# Substitutions in a nanobody against a DIM6/NTAB family protein

The target is a conserved protein of the DIM6/NTAB family. Its site spans helices, strands and loops, mixing charged side chains with nonpolar patches.

Target sequence: MNKKKLNYTDCADVVTKSLRRGAFLTTKNGDKVNSMVIGWGHIGRVWELPVFIAYVRDSRYTREMLDANPEFTVNVPVNGYERNAFAICGARSGRDMDKIEAAGLTLVEPEVVSVPGIKEYPLTLECRVLYREEQDASRLPESIRSKFYSVENDDHIAYYGEIVAAYMIED

Starting nanobody (VHH) sequence: QVQLVESGGGLVQAGGSLRLSCAASGIDFGFYTMAWYRQDPGKQRALVARITDEGRIKYDDSVKGRFTISRDNAKNTVHLQMNSLKPEDTAVYYCNARDVITGAHYWGQGTQVTVSS

Predicted complex (target, then binder):
């Protein structure tokens, strides 16, 4: 298995376009690995560093895992996606099951962080959390707040992850 | 774009039954948790029943054993079979779809259920 290194600016448009369909956000705590689907994110530059900002609801298992180990990977479905894996990882809690095995996903050893990538979604960002900020949904326009936050009173936390490695997993 | 259309509400005597239906369009139904909520005048909407894309079901305690939620992914419909109806079941009932990836909620216009003694 080969890894073709990328500069984050060379893949920013692919990452941004792919978020419309979702991407995998993976976390690890001890021996437990969990992946969730994210449909939101930002890739760019802040504090003169390459950064991916992930948005995770306060109630998600991923939030607890990031509190314990502030590293994550992002894997982007450049070759398409598998619906069952997205449904399992997007809808179900890793607290109650091994989502990686249930989804048929293959973990790949990381280059820099402790969190593995996902072979089937080969565009990989390895990230180390620099900063996190709780979203205040009360400050949003009503049309946005009502759509995303009025049923589940469960705000997002923004995780600013320095991109410490970026690459394409190749066969 | 997601659109939800409810039907099947109406007036029924206590002890009777109604079947609510919700037709969804403009979506890949397999990425949505579907639910029925009720709203009493002056109150916030309250969950009645929820069914995930995988078929996991949750009911409010007050309706367990009397109501059944089901979904048909091929027809993009969700149903609420309401049996042994009581006057306290009187409310406006709303179909809800929650996008499992983004968490966006979509609502129908609601259907009135009225249970007379």
């Amino acid at each position: 298995m080969n890894k073709k290194k990328l500069n984050y600016t060379d893949c920013a448009d692919v990452v941004t376009k792919s978020l419309r369909r979702g991407a995998f956000l993976t976390t690890k705590n001890g021996d437990k690995v969990n992946s969730m689907v994210i449909g939101w994110g930002h890739i760019g530059r802040v504090w003169e560093l390459p950064v991916f900002i992930a948005y995770v609801r306060d109630s998600r298992y991923t939030r607890e895992m990031l509190d314990a180990n502030p590293e994550f990977t992002v894997n982007v479905p450049v070759n398409g996606y598998e619906r069952n894996a997205f449904a399992i990882c997007g809808a179900r809690s890793g607290r109650d099951m091994d989502k990686i095995e249930a989804a048929g996903l293959t973990l790949v050893e990381p280059e820099v962080v402790s969190v593995p990538g996902i072979k089937e979604y080969p565009l990989t960002l390895e990230c180390r959390v620099l900063y996190r900020e709780e979203q205040d949904a009360s400050r949003l326009p009503e049309s946005i707040r009502s759509k995303f936050y009025s049923v589940e009173n469960d705000d997002h936390i923004a995780y600013y992850g320095e991109i410490v490695a970026a690459y394409m997993i190749e066969d | 774009q997601v659109q939800l259309v409810e039907s099947g509400g109406g007036l029924v005597q206590a002890g009777g039954s109604l079947r609510l239906s919700c037709a969804a369009s403009g979506i890949d139904f397999g990425f949505y948790t579907m639910a029925w909520y009720r709203q009493d005048p002056g109150k916030q909407r309250a969950l009645v029943a929820r069914i995930t894309d995988e078929g996991r079901i949750k009911y409010d305690d007050s309706v367990k054993g009397r109501f059944t939620i089901s979904r048909d992914n091929a027809k993009n419909t969700v149903h609420l079979q309401m049996n042994s109806l009581k006057p306290e079941d009187t409310a406006v009932y709303y179909c809800n779809a929650r996008d499992v990836i983004t968490g966006a909620h979509y609502w129908g216009q609601g259907t009135q259920v009225t249970v007379s003694s």

Residues are numbered sequentially along each chain, not by an antibody scheme, and the binder's three recognition loops are called CDR1, CDR2 and CDR3. All structures and effects on binding are a computer model's presumably reasonable guesses, not measurements.

## Step 1: Gly103Glu

Problem: Gly103 in CDR3 only grazes target Arg57, Lys147 and Phe148. Does glutamate suit this partly positive neighbourhood?

Solution: Predicted binding is reduced, so glycine stays. The variant cannot be placed reliably on the target, leaving no contacts to explain why.

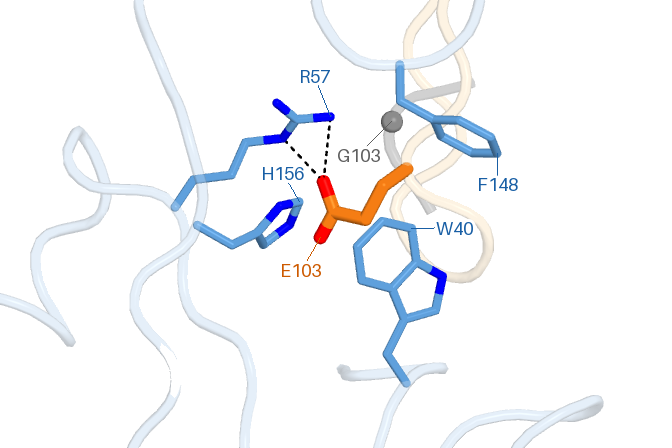
Gly103Glu near target Trp40, Arg57 and Phe148, with the old residue gray, the new one orange and target residues blue. The close-ups each come from a single predicted structure, whose polar contacts are dashed; the discussion ignores those that don't recur across predictions.

## Step 2: Ile101Tyr

Problem: Ile101 in CDR3 rests against target Val37. What happens with a larger, aromatic tyrosine?

Solution: Predicted affinity is lower, and isoleucine remains. The variant's position is uncertain, so a poor fit for the ring is only a guess.

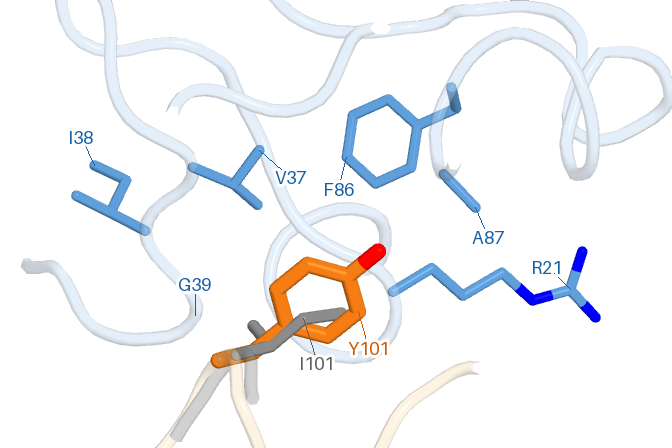
Ile101Tyr near target Val37, Ile38 and Phe86.

## Step 3: Phe31Gly

Problem: Phe31 in CDR1 lies against target Phe86. What follows when glycine removes its side chain?

Solution: Predicted binding is greatly reduced, so phenylalanine is kept. No dependable arrangement of the complex emerges, but the aromatic pairing may be an anchor.

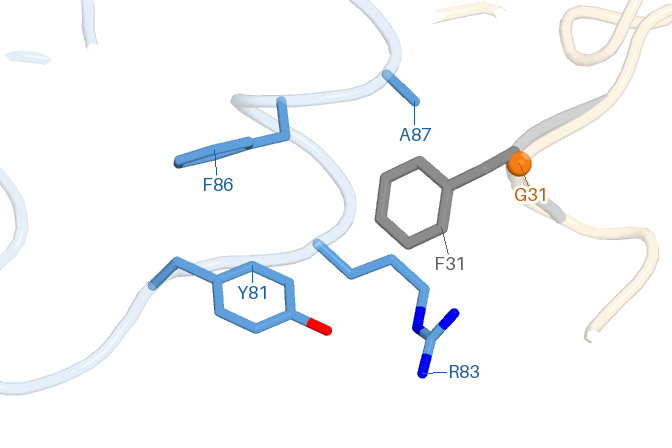
Phe31Gly, laid onto the earlier design's pose, near target Arg83, Phe86 and Ala87.

## Step 4: Glu54Asp

Problem: Glu54 in CDR2 leans on target Arg92 and forms a salt bridge with it. Does a shorter acid make a difference?

Solution: Predicted binding is improved, making this the best design so far. Asp54 keeps both interactions. Binder Thr102 now meets target Trp40, while binder Arg56 approaches the similarly charged target Arg92. The shorter side chain may hold the bridge with less loss of flexibility.

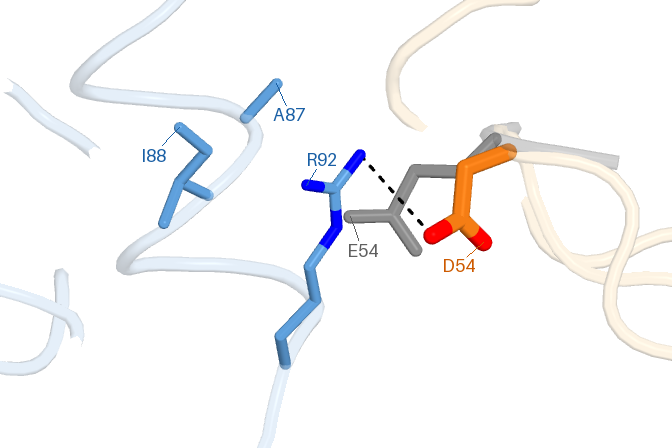
Glu54Asp near target Ala87, Ile88 and Arg92.

## Step 5: Gly103Ser

Problem: Binder Gly103 still just brushes target Arg57, Lys147 and Phe148. How does small, uncharged serine fare?

Solution: Predicted affinity is lower, so glycine stays. Serine adds only a faint touch on target Glu152, while binder Phe31 and Val100 lose their packing with target Arg83 and Ala91, respectively. Even a small side chain may distort the loop.

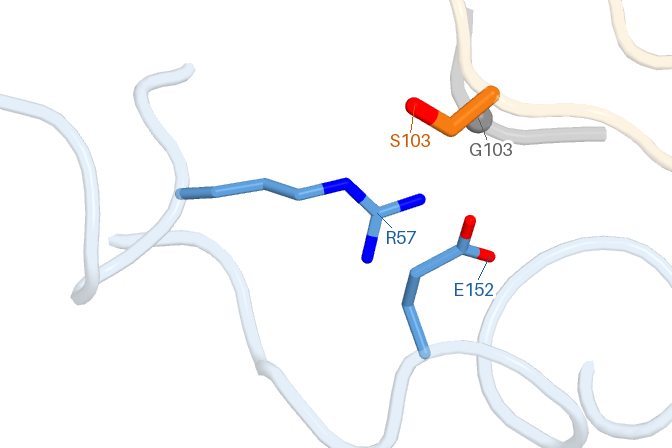
Gly103Ser near target Arg57 and Glu152.

## Step 6: Gly103Tyr

Problem: Tyrosine reaches much farther than binder Gly103, which skims target Arg57, Lys147 and Phe148. What does this substitution do?

Solution: It reduces predicted binding and is dropped. The ring settles against target Trp40 and Phe148, but binder Thr102 loses its contact with that tryptophan. Three dissimilar replacements all fall short, suggesting that the loop needs glycine's small size or backbone freedom.

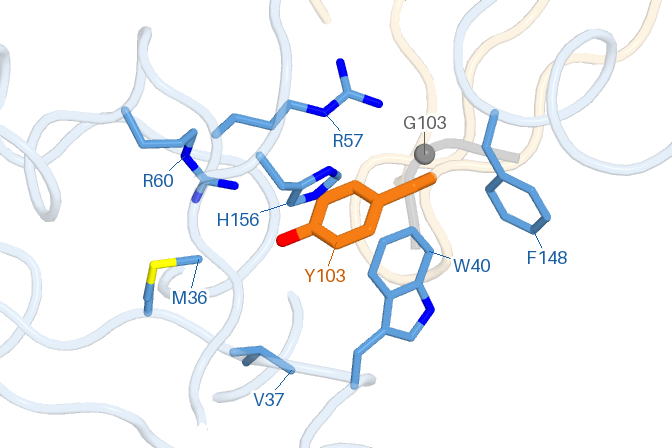
Gly103Tyr near target Trp40, Arg57 and Phe148.

## Step 7: Tyr106Gly

Problem: Tyr106 in CDR3 lies along target Lys147. What is the effect of trimming it to glycine?

Solution: Predicted affinity is lower, and tyrosine is retained. Glycine makes no lasting contact with the target. The ring probably offers a useful surface for the lysine's hydrocarbon stem.

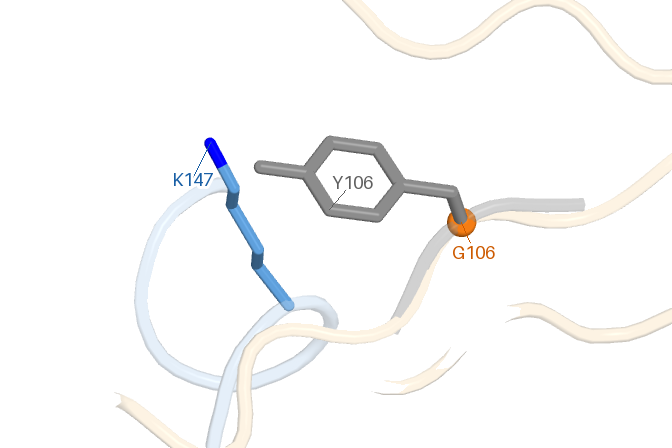
Tyr106Gly beside target Lys147.

## Step 8: Arg98Lys

Problem: Arg98 in CDR3 presses against target Glu152 in a salt bridge, but also sits near positive target Arg57. How does lysine compare?

Solution: Predicted binding is essentially unchanged, so arginine stays. Lysine keeps the packing and the bridge without the close approach to target Arg57. Either positive side chain appears to serve.

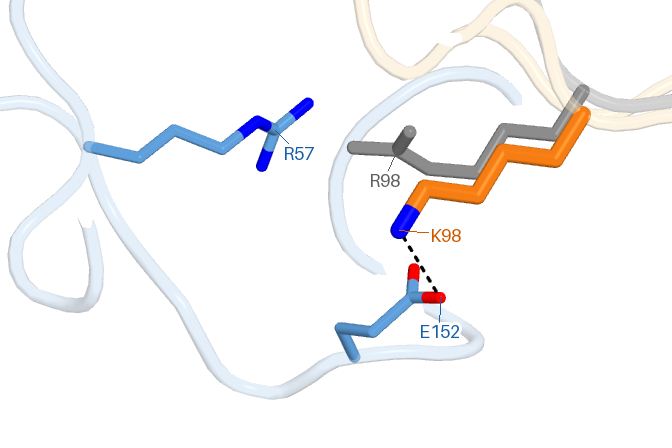
Arg98Lys near target Arg57 and Glu152.

## Step 9: Asp54Asn

Problem: Binder Asp54 touches target Arg92 and pairs with its charge. What happens with asparagine, similar in shape but neutral?

Solution: Predicted binding is reduced, and aspartate remains. The salt bridge gives way to a glancing contact, and binder Val100 comes off target Ala91. Since size hardly changes, the negative charge is probably what matters.

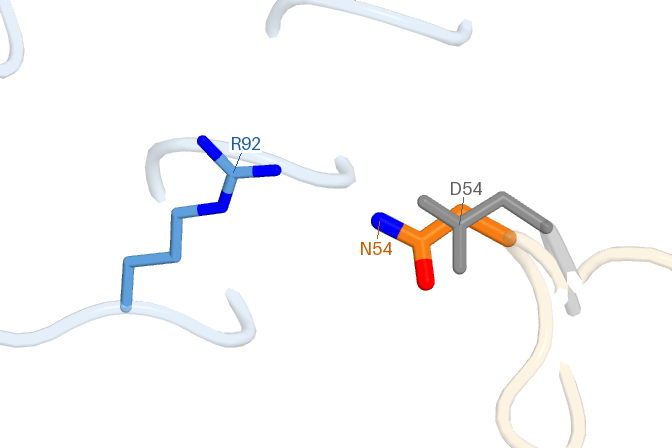
Asp54Asn beside target Arg92, with the old binder laid onto the new pose.

## Step 10: Gly30Phe

Problem: Gly30 in CDR1 scarcely reaches target Arg83. How does a bulky phenylalanine fare here?

Solution: Predicted affinity is higher, and Phe30 joins Asp54 in the best design so far. The ring lies against target Arg83, Asn84 and Ala87, probably covering surface that glycine leaves exposed.

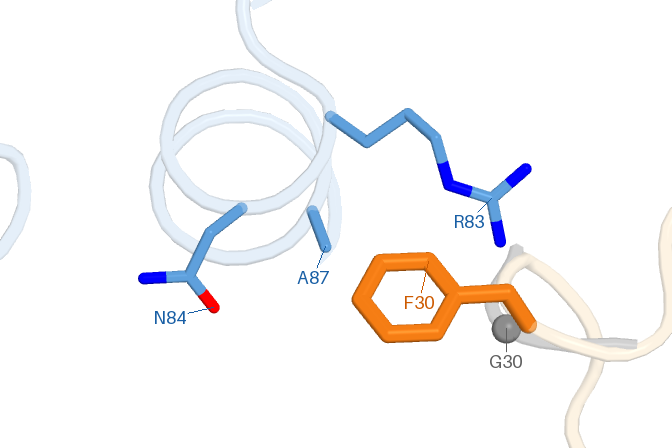
Gly30Phe near target Arg83, Asn84 and Ala87.

## Step 11: Asp53Tyr

Problem: Asp53 in CDR2 forms a salt bridge with target Arg92. What comes of exchanging its charge for a tyrosine ring?

Solution: Predicted binding is improved, and Tyr53 is carried forward. It covers target Ala87 and Ala91, whose small side chains plausibly leave room for a broad ring. Binder Arg56 gains packing against target Arg92, while binder Asp54 loses that packing but keeps its salt bridge, so one acid may suffice.

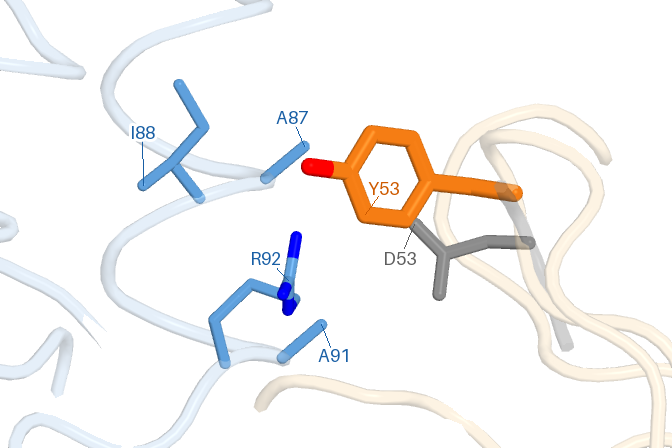
Asp53Tyr near target Ala87, Ala91 and Arg92.

## Step 12: Asp28Tyr

Problem: Asp28 in CDR1 forms a salt bridge with target Arg83. What does the same exchange for tyrosine do here?

Solution: Predicted affinity is much lower, so aspartate stays. Tyrosine touches target Arg83 and hydrogen-bonds to it, and binder framework residue Tyr37 meets target Val151. However, binder Phe31 loses its packing with target Arg83, Phe86 and Ala87. The salt bridge may help keep CDR1 seated.

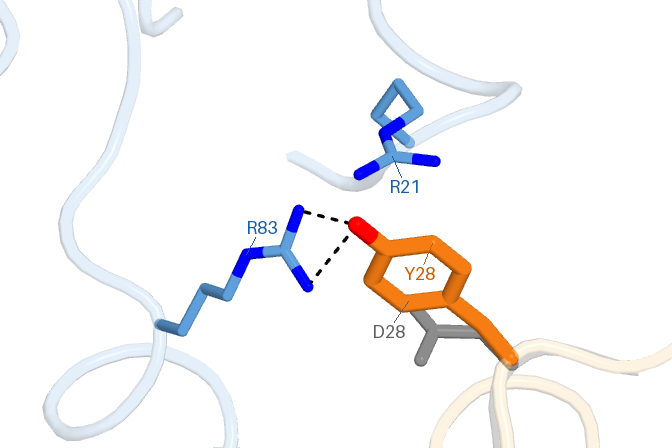
Asp28Tyr near target Arg21 and Arg83.

## Step 13: Tyr53Glu

Problem: Binder Tyr53 covers target Ala87 and Ala91. What if glutamate puts a negative charge back at this position?

Solution: Predicted binding is reduced, and tyrosine is kept. Glutamate only grazes the alanines and gains no salt bridge, although binder Phe30 picks up contact with target Asn84. A charged group seems a poor match for this nonpolar patch.

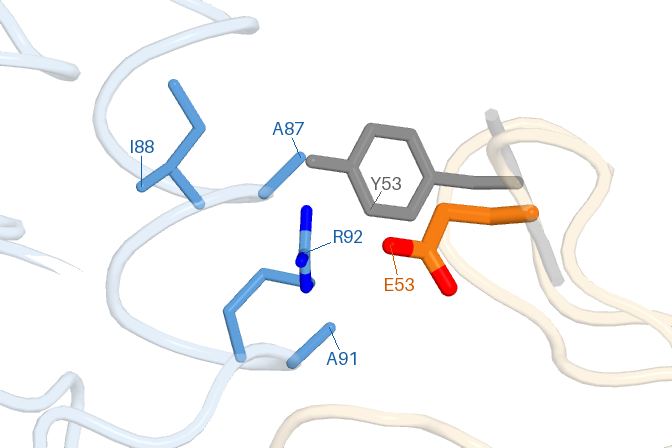
Tyr53Glu near target Ala87, Ala91 and Arg92.

## Step 14: Tyr53Ile

Problem: Isoleucine is nonpolar and branched. How does it compare with binder Tyr53 against target Ala87 and Ala91?

Solution: Predicted affinity is lower, so tyrosine stays. Isoleucine still meets both alanines, and binder Arg56 gains a hydrogen bond to the backbone of target Ala91. Yet binder Phe31 and Val100 lose their packing with these alanines, and the backbone of binder Thr102 loses its hydrogen bond to target Arg57. A flat ring may seat the surrounding loops better.

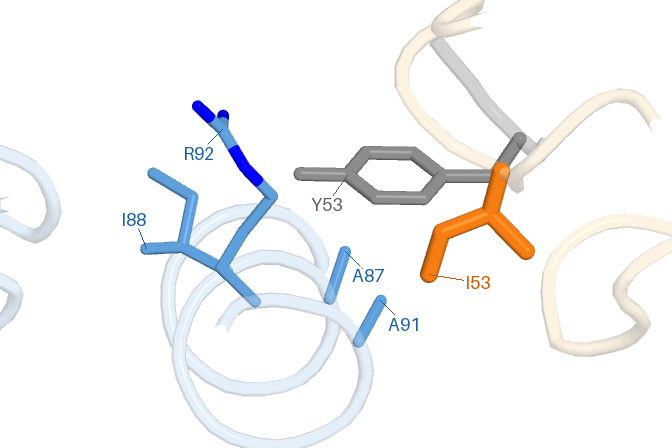
Tyr53Ile near target Ala87, Ile88 and Ala91.

## Step 15: Phe30Pro

Problem: In the best design so far, Phe30 rests on target Arg83 and Ala87. What does compact, rigid proline do?

Solution: It reduces predicted binding and is not kept. Proline hardly reaches target Ala87, and binder Tyr53 comes away from both target alanines. Binder Thr52 gains contact with target Ala91, and binder Ile101 gains a backbone hydrogen bond to target Gly39, but these apparently cannot replace the packing of two aromatic rings.

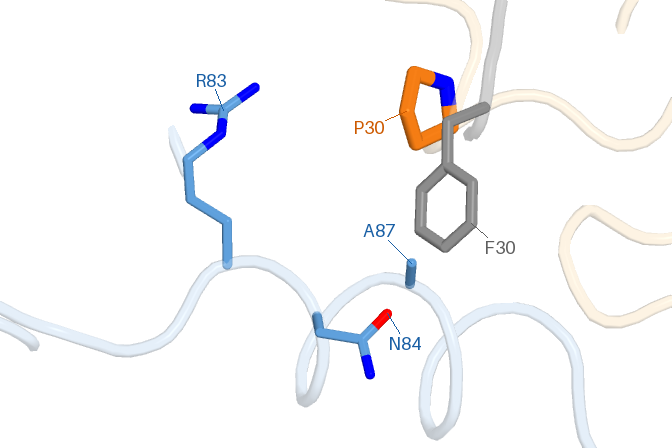
Phe30Pro near target Arg83, Asn84 and Ala87.

## The design with Gly30Phe, Asp53Tyr and Glu54Asp

The best design overall carries these three substitutions. Its predicted binding is greatly improved over the start, and confidence in the modelled interface is moderate.

Final sequence: QVQLVESGGGLVQAGGSLRLSCAASGIDFFFYTMAWYRQDPGKQRALVARITYDGRIKYDDSVKGRFTISRDNAKNTVHLQMNSLKPEDTAVYYCNARDVITGAHYWGQGTQVTVSS

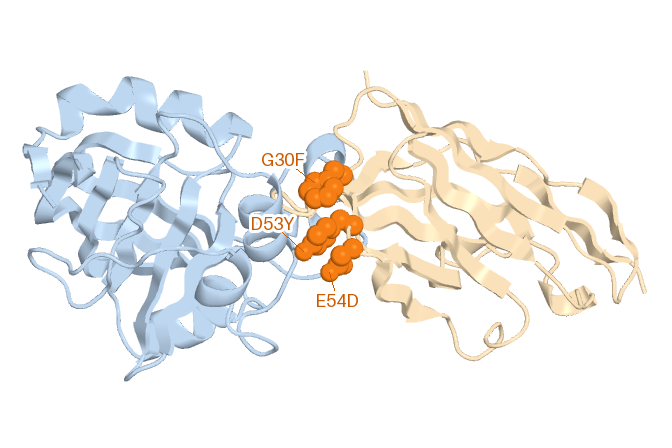
The whole final complex, with the target pale blue, the binder pale orange and the side chains that differ from the start as orange spheres.

## What this target wants from a binder

The predictions favor aromatic rings at binder positions 30, 31 and 53, together covering target Arg83, Phe86, Ala87 and Ala91. They also favor flanking salt bridges, from binder Asp28 to target Arg83 and from binder Asp54 to target Arg92, where aspartate does better than glutamate or asparagine.

In CDR3, they favor isoleucine at 101 against target Val37, glycine at 103, and tyrosine at 106 against target Lys147. Either arginine or lysine at 98 pairs with target Glu152. Binder Ala104, His105 and Trp107 also contact the target stretch from Lys147 to Glu152, though no step tests them.

The predictions argue most strongly against removing the ring of binder Phe31 or replacing binder Asp28 with tyrosine. They also discourage a side chain at binder position 103, tyrosine at 101, and giving up the rings at 30, 53 or 106.